Biochemist: Which surface of the target, a bacterial MscS mechanosensitive channel C-terminal domain protein, does this nanobody cover?

Target: MPNGEIKVASNLSKFFARVNLNIGIAYNSDLEKVIRVVNKVGNQLAEDKNWKEMIIKPLQFLRVDDFGDSAIIIKILGETKPIKQWDVAGEFRKRLKIAFDKNGIEIPFPQRVIHQAE

Starting nanobody: QVQLQESGGGLVQPGGSLTLSCAASGYTSSIDYMGWFRQAPGKENEGVAAISVDNGYATYADSVKGRFTISRDNAKDTVYLRMNSLKPEDTAIYYCASLIFDRPRIGYYPYWGQGTQVTVSS

This is the structural model for those sequences.
């Protein structure tokens, strides 16, 4: 057992960076379709000649992380070379938005439940 | 559970070479990365090199780039660290680590070997 095991996380950031995204989708979304679309976008980005050298592990659906106030929150995870995580995450979000639009998957606006007495 | 057994440490002259090996056993199918960390006397531990089990992507600390090479033998669940052009600053206990993805916490959980001493001195 090495001393200072609590330093493992800080040492790992020198080897790779994590992309850890929370994305909201409408409660009426087809989750199996969402998973397929997310994973397809992640794989396509990781195979793209302009991006593949930055990506160690493709961005992929991990789990439903929460049922939020206005959205189902999904967790998407991937790994990049150090300091590349922000550019990769940005491009992934762009491509995901386009793919969600093509597949009818809604990213909702924040909503409040307003109970109206009738 | 993963058990790790390092070997290959020793005493070497500056400019010399050593190869460390680390054999993994137990639940090795869950290992995501294997790698090497080192700790010199009076210093915090330092990541040296790591290799992804899935695709073989290897990364190195800046201090060892171009001198050290990590590789993996999938058939034997064994990782190697070939260390060339050794310097006195490389003197440390070298620990093998296997990193298993902790899905609930979204992080890596390390299993450690017992360490092997590398001493670089004239």
């Amino acid at each position: 057992m090495p001393n200072g095991e609590i330093k493992v996380a800080s040492n790992l950031s020198k080897f790779f960076a994590r992309v850890n995204l929370n994305i909201g989708i409408a409660y009426n979304s087809d989750l199996e379709k969402v998973i397929r679309v997310v994973n397809k976008v992640g794989n396509q980005l990781a195979e793209d000649k302009n991006w593949k050298e930055m990506i160690i592990k493709p961005l992929q659906f991990l789990r439903v992380d929460d049922f939020g106030d206005s959205a189902i929150i999904i967790k998407i995870l991937g790994e990049t070379k150090p300091i590349k995580q922000w550019d990769v995450a940005g491009e992934f979000r762009k491509r995901l938005k386009i793919a969600f639009d093509k597949n009818g998957i809604e990213i909702p606006f924040p909503q409040r439940v307003i109970h109206q007495a009738e | 559970q993963v058990q790790l057994q390092e070997s290959g440490g020793g005493l070497v002259q500056p400019g010399g070479s050593l190869t460390l090996s680390c054999a993994a056993s137990g639940y090795t199918s869950s290992i995501d990365y294997m790698g090497w960390f080192r700790q010199a006397p009076g210093k915090e531990n330092e990541g040296v090199a790591a290799i992804s089990v899935d695709n073989g992507y290897a990364t190195y600390a800046d201090s060892v780039k171009g001198r050290f090479t990590i590789s993996r033998d999938n058939a034997k669940d064994t990782v190697y660290l070939r260390m060339n052009s050794l310097k006195p600053e490389d003197t440390a206990i070298y620990y093998c680590a296997s990193l298993i993805f902790d899905r609930p916490r979204i992080g890596y959980y390390p299993y450690w070997g017992q360490g092997t001493q590398v001493t670089v001195s004239s």

Structural biologist: An N-terminal helix, neighboring strands and adjoining loops. Every structure and effect here is computed, not measured. Numbering is sequential along each chain, and all mutations are in the nanobody.

Biochemist: The first step puts serine in place of Asn55 and Pro104, tryptophan in place of Leu99, and glycine in place of Ile106. On the target, Asn55 hydrogen-bonds to Ile56's backbone, Pro104 grazes Arg63, Leu99 meets Leu12, and Ile106 lies across the strands. What happens to affinity?

Structural biologist: Predicted affinity drops sharply, with no reliable pose. Losing Ile106's packing may contribute.

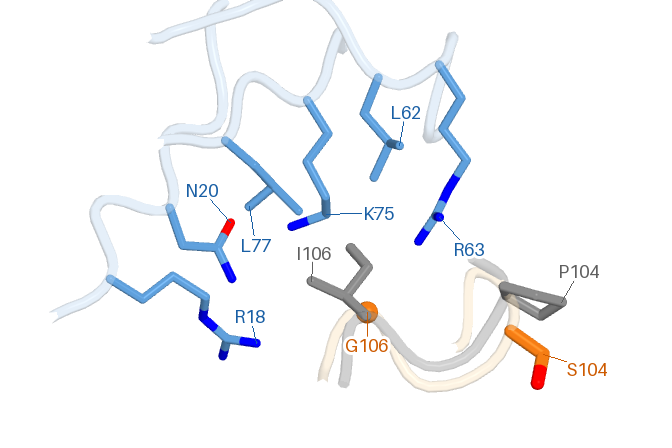
Glycine in place of Ile106 and serine in place of Pro104 near target Leu62, Arg63 and Leu77, with old side chains gray, new ones orange and target residues blue. Here and below, any dashes link polar atoms that lie close in one sampled model; the discussion ignores those that don't recur across predictions.

Biochemist: Would serine in place of Tyr33 and tryptophan in place of Tyr108 change binding? Both tyrosines, in CDR1 and CDR3 respectively, touch target Phe16 and hydrogen-bond to Glu79.

Structural biologist: Yes, it's predicted to be weaker. The pose shifts, taking Trp108 to target Glu53 and Met54, perhaps because both bonds to Glu79 are gone.

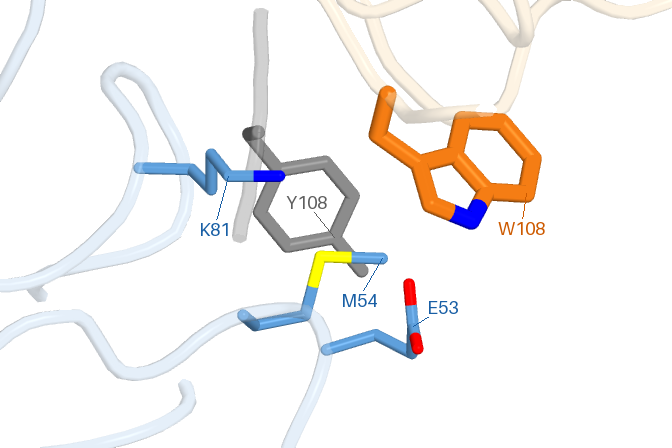
Tryptophan in place of Tyr108 near target Glu53, Met54 and Lys81, with the old binder laid onto the new pose.

Biochemist: In CDR2, Ala50 rests on target Phe15 and Ser52 brushes Lys57. With leucine in place of Ala50 and threonine in place of Ser52, is the nanobody a weaker or stronger partner?

Structural biologist: Stronger, the model suggests, so this becomes the parent. Leu50 plausibly covers target Phe15 more fully, though Thr52, skimming Ile56, may contribute. The nanobody's Asn55 loses its hydrogen bond.

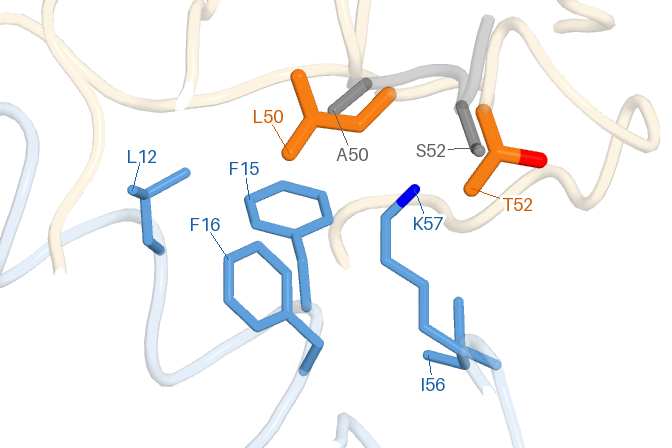
Leucine in place of Ala50 and threonine in place of Ser52, near target Phe15 and Ile56.

Biochemist: Is alanine in place of Leu50, on target Phe15, with glycine in place of Tyr108, on target Leu12, Phe16 and Glu79, an improvement?

Structural biologist: No, a large predicted setback, without a dependable pose. The starting design accommodates Ala50, so I suspect the missing tyrosine.

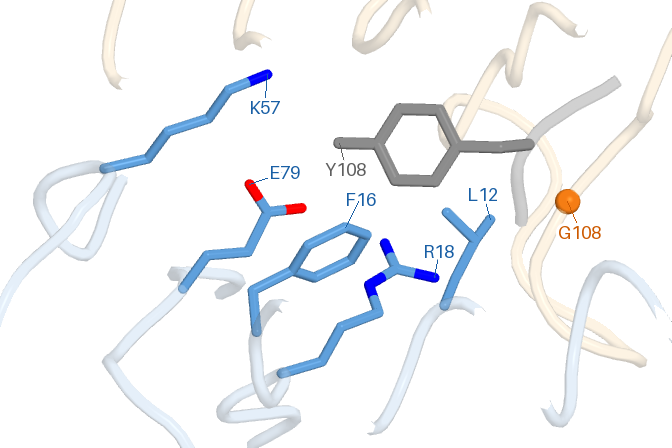
Glycine in place of Tyr108, near target Leu12, Phe16 and Glu79.

Biochemist: How is binding affected by tryptophan in place of Asn55, now just grazing target Ile56, and valine in place of Tyr109, which has no lasting contact?

Structural biologist: It isn't, really, in the prediction, and the parent stays. Both positions remain peripheral, which may explain it, though framework contacts appear with target Lys7 and Asn11.

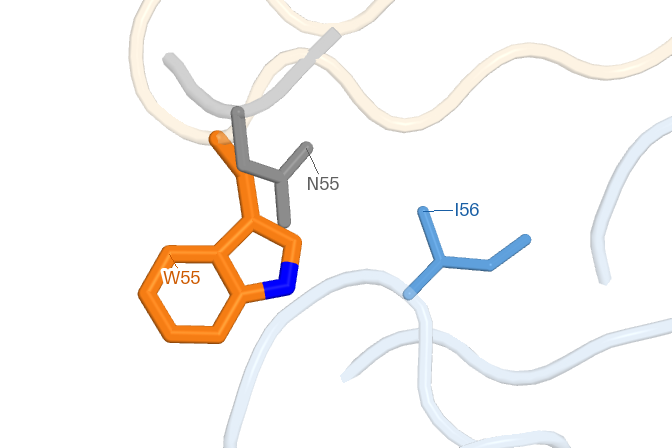
Tryptophan in place of Asn55, beside target Ile56.

Biochemist: Evaluate arginine in place of Leu99 and leucine in place of Phe101, CDR3 residues lying against target Leu12 and Leu77 respectively.

Structural biologist: Computed affinity falls steeply, and no trustworthy complex emerges. Burying a charge against leucine could be costly, as could losing the ring.

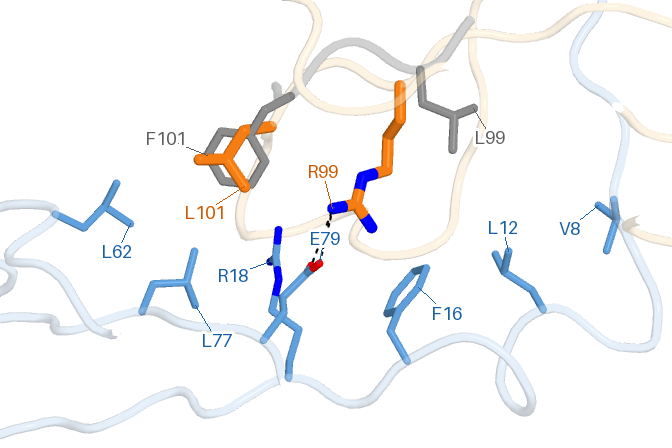
Arginine in place of Leu99 and leucine in place of Phe101, near target Leu12 and Leu77.

Biochemist: Would glycine in place of Tyr33, on target Phe16, Lys57 and Glu79, and phenylalanine in place of Leu50, on target Phe15, alter binding?

Structural biologist: Yes, it's expected to be far weaker, with the placement uncertain. Glycine probably leaves a hole, and phenylalanine may crowd its neighbors.

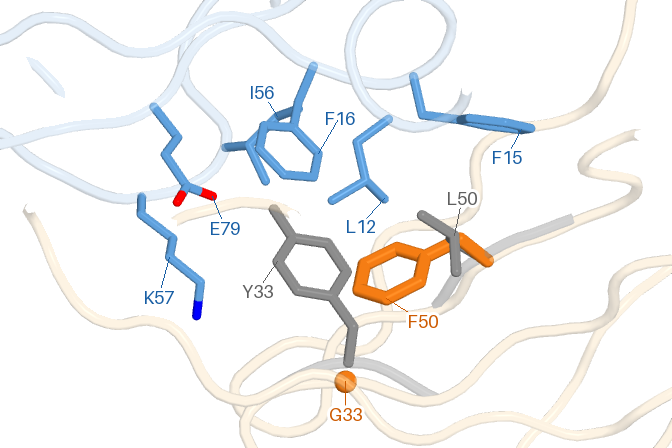
Phenylalanine in place of Leu50 and glycine in place of Tyr33 near target Phe15 and Phe16, laid onto the parent's pose.

Biochemist: Take arginine in place of Tyr57, tyrosine in place of Phe101, and isoleucine in place of Gly107 and Pro110. On the target, Tyr57 touches Ile56 and Lys81, Phe101 meets Leu77, Gly107 skims Arg18, and Pro110 meets Val8. Weaker or stronger?

Structural biologist: Much weaker, the prediction suggests, with no settled pose. Arg57 might repel target Lys81, or replacing glycine and proline might reshape CDR3.

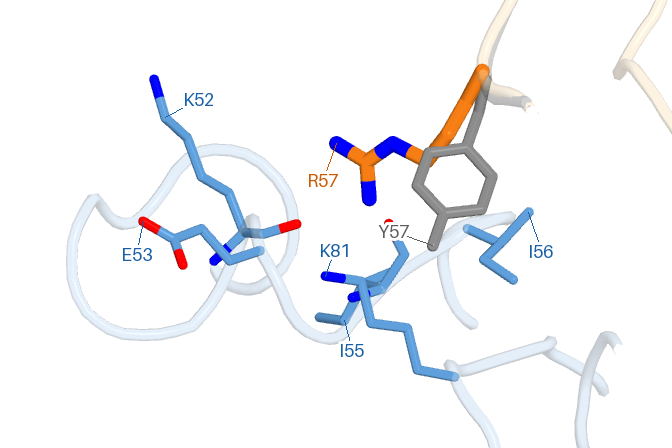
Arginine in place of Tyr57 near target Ile56 and Lys81, laid onto the parent's pose.

Biochemist: What about alanine in place of Leu50, serine in place of Asn55, glycine in place of Ile106 and proline in place of Tyr109? The first three touch target Phe15, Ile56 (lightly) and the strands respectively, the last nothing steadily. An improvement?

Structural biologist: No, it's computed to be far worse, and the pose is unreliable. Glycine would give up Ile106's hydrophobic cover, but no mutation is isolated.

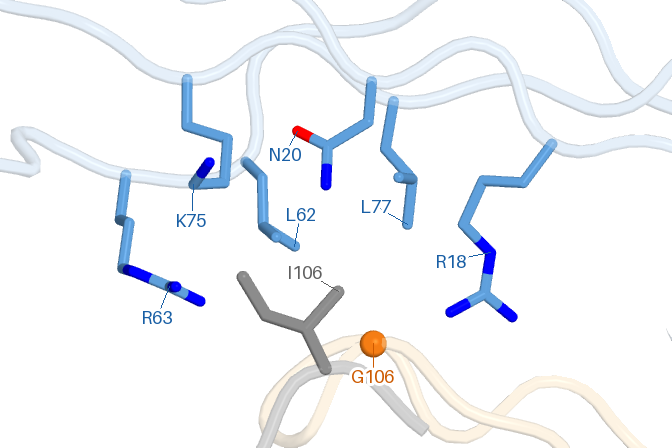
Glycine in place of Ile106, near target Arg18, Leu62 and Leu77.

Biochemist: How does binding respond to lysine in place of Tyr33 and phenylalanine in place of Tyr108, the tyrosines bonded to target Glu79?

Structural biologist: Negatively, by prediction. Both still touch target Phe16, and Lys33 forms a salt bridge with Glu79. That apparently can't replace the hydroxyl bonds, and the nanobody's Asp32 now sits near Glu79's like charge.

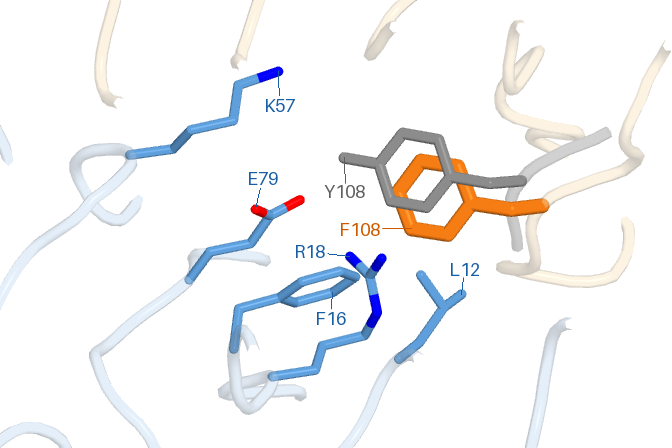
Phenylalanine in place of Tyr108, near target Leu12, Phe16 and Glu79.

Biochemist: Assess aspartate in place of Leu50, on target Phe15, and arginine in place of Tyr57, on target Ile56 and Lys81.

Structural biologist: Expected affinity decreases greatly, with no convincing arrangement. Both mutations bring charge to hydrophobic contacts, where shedding water is probably expensive.

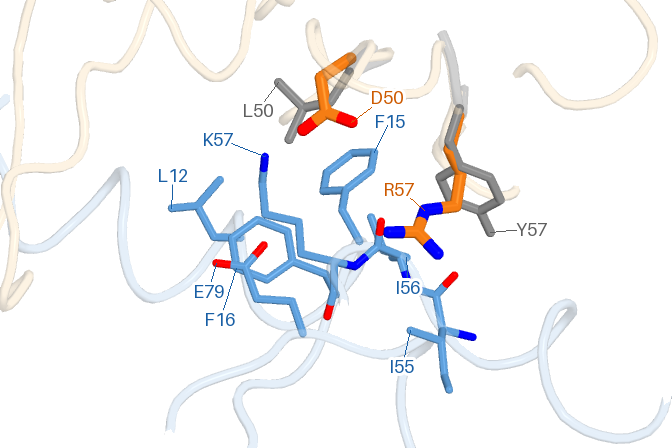
Aspartate in place of Leu50 and arginine in place of Tyr57 near target Phe15 and Ile56, laid onto the parent's pose.

Biochemist: Would leucine in place of Thr59, on target Phe15, and serine in place of Gly107, brushing target Arg18, make a difference?

Structural biologist: Yes, modelled binding is stronger, and both carry forward. Leu59 spans target Phe15 and Ile56, probably extending the hydrophobic patch, while Ser107 stays marginal. The nanobody's Tyr57 also gains a hydrogen bond to target Glu53's backbone.

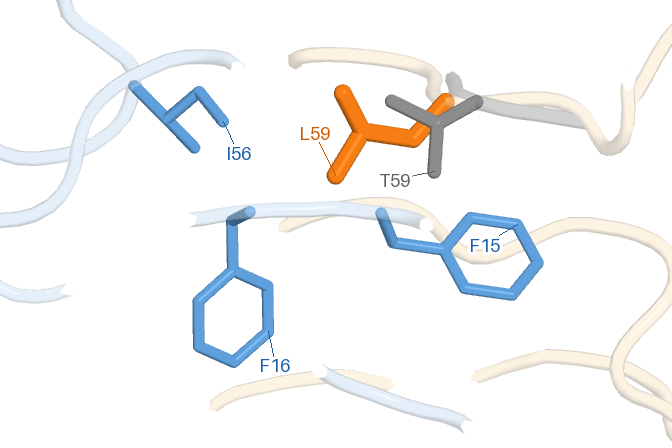
Leucine in place of Thr59, near target Phe15 and Ile56.

Biochemist: Now serine in place of Asp32, threonine in place of Asn55, isoleucine in place of Tyr57 and arginine in place of Pro104. Tyr57 touches target Ile56 and bonds to Glu53; the others graze target Lys57, Ile56 and Arg63 respectively. A weaker or stronger partner?

Structural biologist: Stronger, it appears from the model, making this the parent. Ile57 keeps target Ile56 but loses the hydrogen bond, Thr55 has no steady contact, and the others remain peripheral. The contacts don't explain the gain.

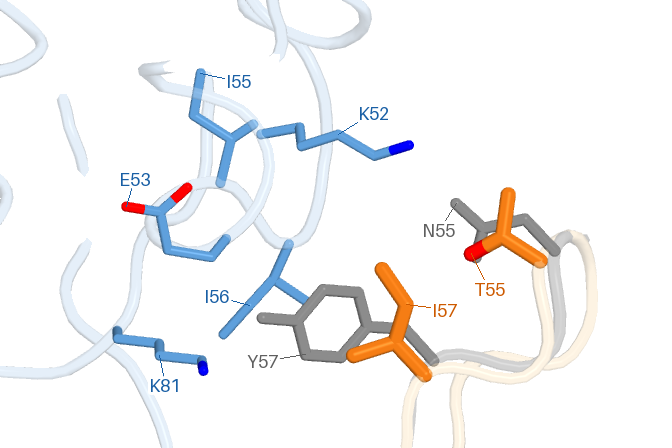
Isoleucine in place of Tyr57 and threonine in place of Asn55, near target Glu53 and Ile56.

Biochemist: Does tyrosine in place of Leu59, on target Phe15 and Ile56, with histidine in place of Tyr108, on target Leu12, Phe16 and Glu79, improve on it?

Structural biologist: No, predicted binding is far poorer. Tyr59 keeps both partners, but the nanobody's Ile57 loses target Ile56. His108 bonds to target Arg18 and leaves Leu12 and Glu79, perhaps being too short to span them.

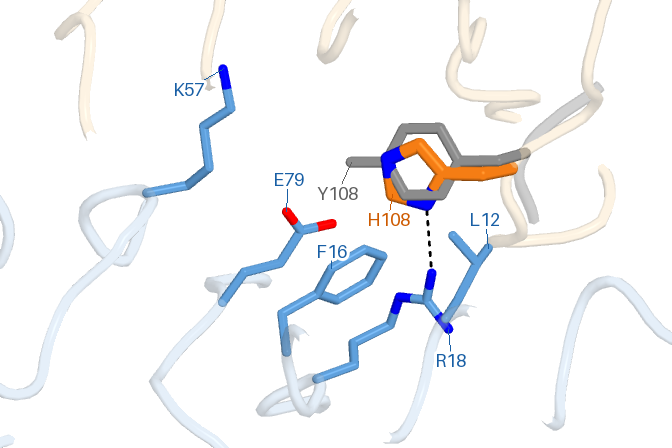
Histidine in place of Tyr108, near target Phe16, Arg18 and Glu79.

Biochemist: From those same contacts, how is binding affected by phenylalanine in place of Leu59 and valine in place of Tyr108?

Structural biologist: Very negatively in the model, which finds no credible pose. Valine has neither tyrosine's reach nor its hydroxyl, and a ring at 59 may fit poorly.

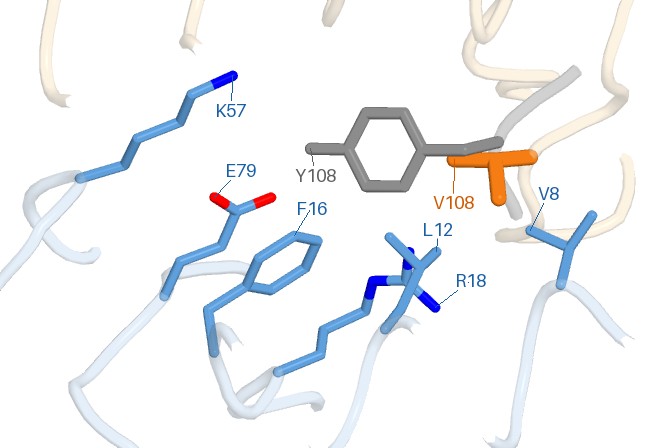
Valine in place of Tyr108, near target Leu12, Phe16 and Glu79.

Biochemist: Evaluate arginine in place of Tyr33, serine in place of Leu59, tryptophan in place of Leu99 and aspartate in place of Tyr108. Together the originals cover target Leu12, Phe15, Phe16, Ile56, Lys57 and Glu79.

Structural biologist: Predicted affinity plunges, leaving the docking unresolved. Much hydrophobic packing is presumably lost, and Asp108 could repel target Glu79.

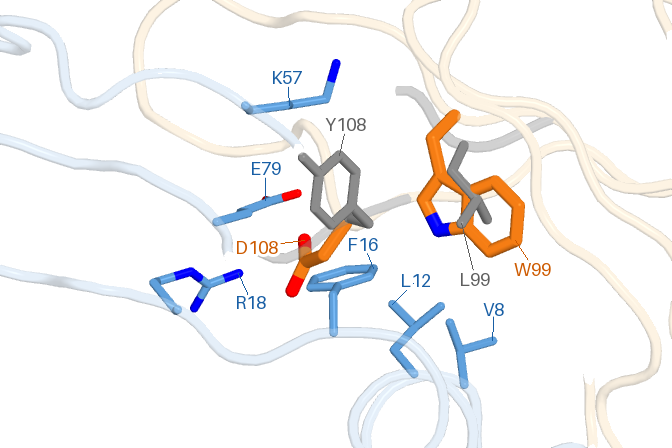
Aspartate in place of Tyr108 and tryptophan in place of Leu99 near target Leu12 and Glu79, laid onto the parent's pose.

Biochemist: Would aspartate in place of Tyr33, serine in place of Asp54 and Phe101, and isoleucine in place of Ser107 change binding? On the target, Tyr33 bonds to Glu79, Asp54 pairs with Lys57, Phe101 meets Leu77, and Ser107 skims Arg18.

Structural biologist: Yes, it's computed to be much weaker, with no clear pose. Removing two rings and a salt bridge could account for it.

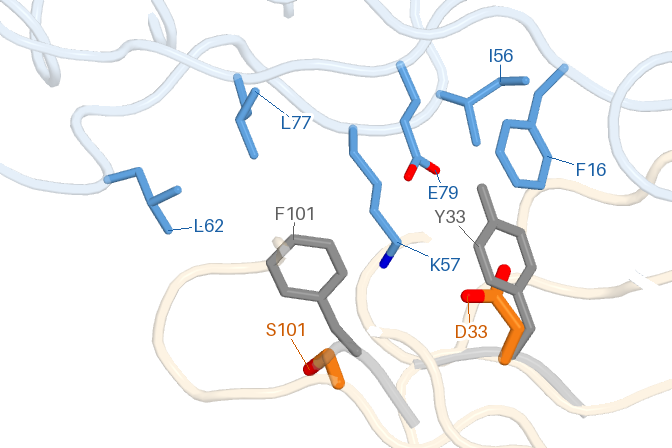
Aspartate in place of Tyr33 and serine in place of Phe101 near target Leu77 and Glu79, laid onto the parent's pose.

Biochemist: With asparagine in place of Tyr33 and phenylalanine in place of Tyr108, both currently on target Phe16 and Glu79, is it weaker or stronger?

Structural biologist: Far weaker, the model indicates. Asn33 bonds to target Lys57, and Phe108 retains Leu12 and Phe16. Neither engages Glu79, and Asn33 leaves Phe16, which together likely explain the loss.

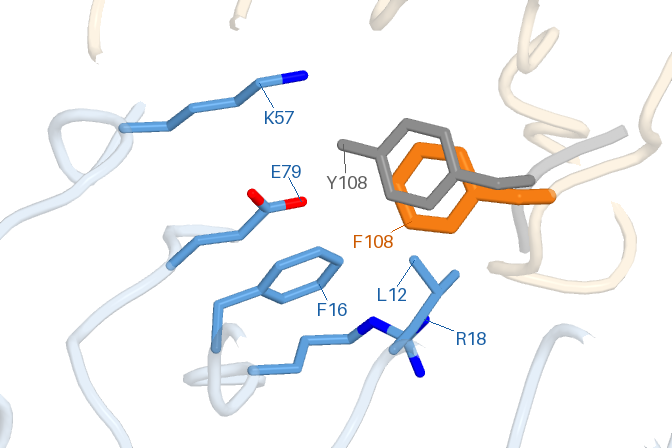
Phenylalanine in place of Tyr108, near target Leu12, Phe16 and Glu79.

Biochemist: Is arginine in place of Leu59, on target Phe15 and Ile56, with tryptophan in place of Arg104, grazing target Arg63, an improvement?

Structural biologist: No, a predicted setback. Arg59 keeps both partners and bonds to target Phe15's backbone, but approaches Lys81, where repulsion may outweigh that bond. Trp104 remains peripheral.

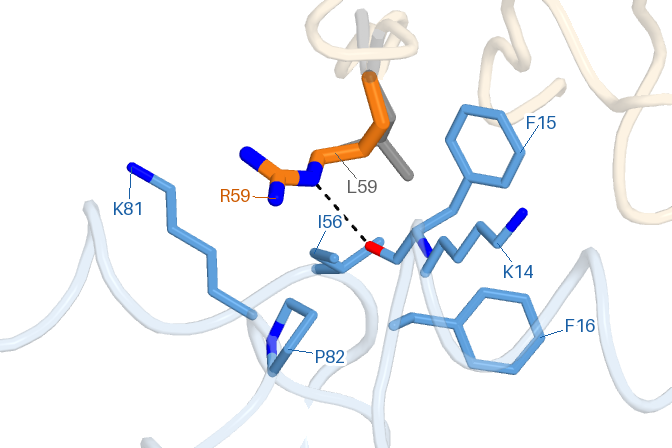
Arginine in place of Leu59, near target Phe15, Ile56 and Lys81.

Biochemist: Which design comes out best?

Structural biologist: The parent carrying Ser32, Leu50, Thr52, Thr55, Ile57, Leu59, Arg104 and Ser107. It has a confidently modelled interface and is predicted to bind far better than the start.

Final nanobody: QVQLQESGGGLVQPGGSLTLSCAASGYTSSISYMGWFRQAPGKENEGVALITVDTGIALYADSVKGRFTISRDNAKDTVYLRMNSLKPEDTAIYYCASLIFDRRRISYYPYWGQGTQVTVSS

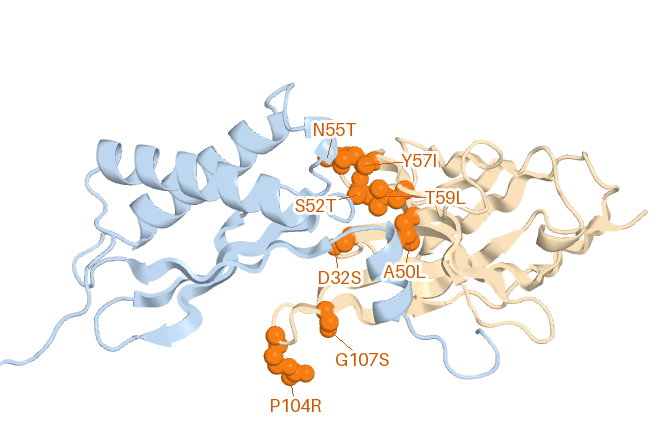
The final complex, target pale blue and nanobody pale orange, with side chains that differ from the start as orange spheres.

Biochemist: So what does this target want?

Structural biologist: The predictions favor aliphatic side chains at nanobody positions 50, 57 and 59, over target Phe15 and Ile56, and tyrosines at 33 and 108, covering target Phe16 and hydrogen-bonding to Glu79. They favor keeping Leu99, Phe101 and Ile106 against the target's hydrophobic helix and strand surfaces, and Asp54 beside target Lys57. Nanobody positions 55 and 104 look more tolerant. Since mutations always come in groups, individual roles are inferred, but the predictions argue against replacing either tyrosine, stripping Ile106's side chain, or putting charges or aromatic rings at 50 and 59.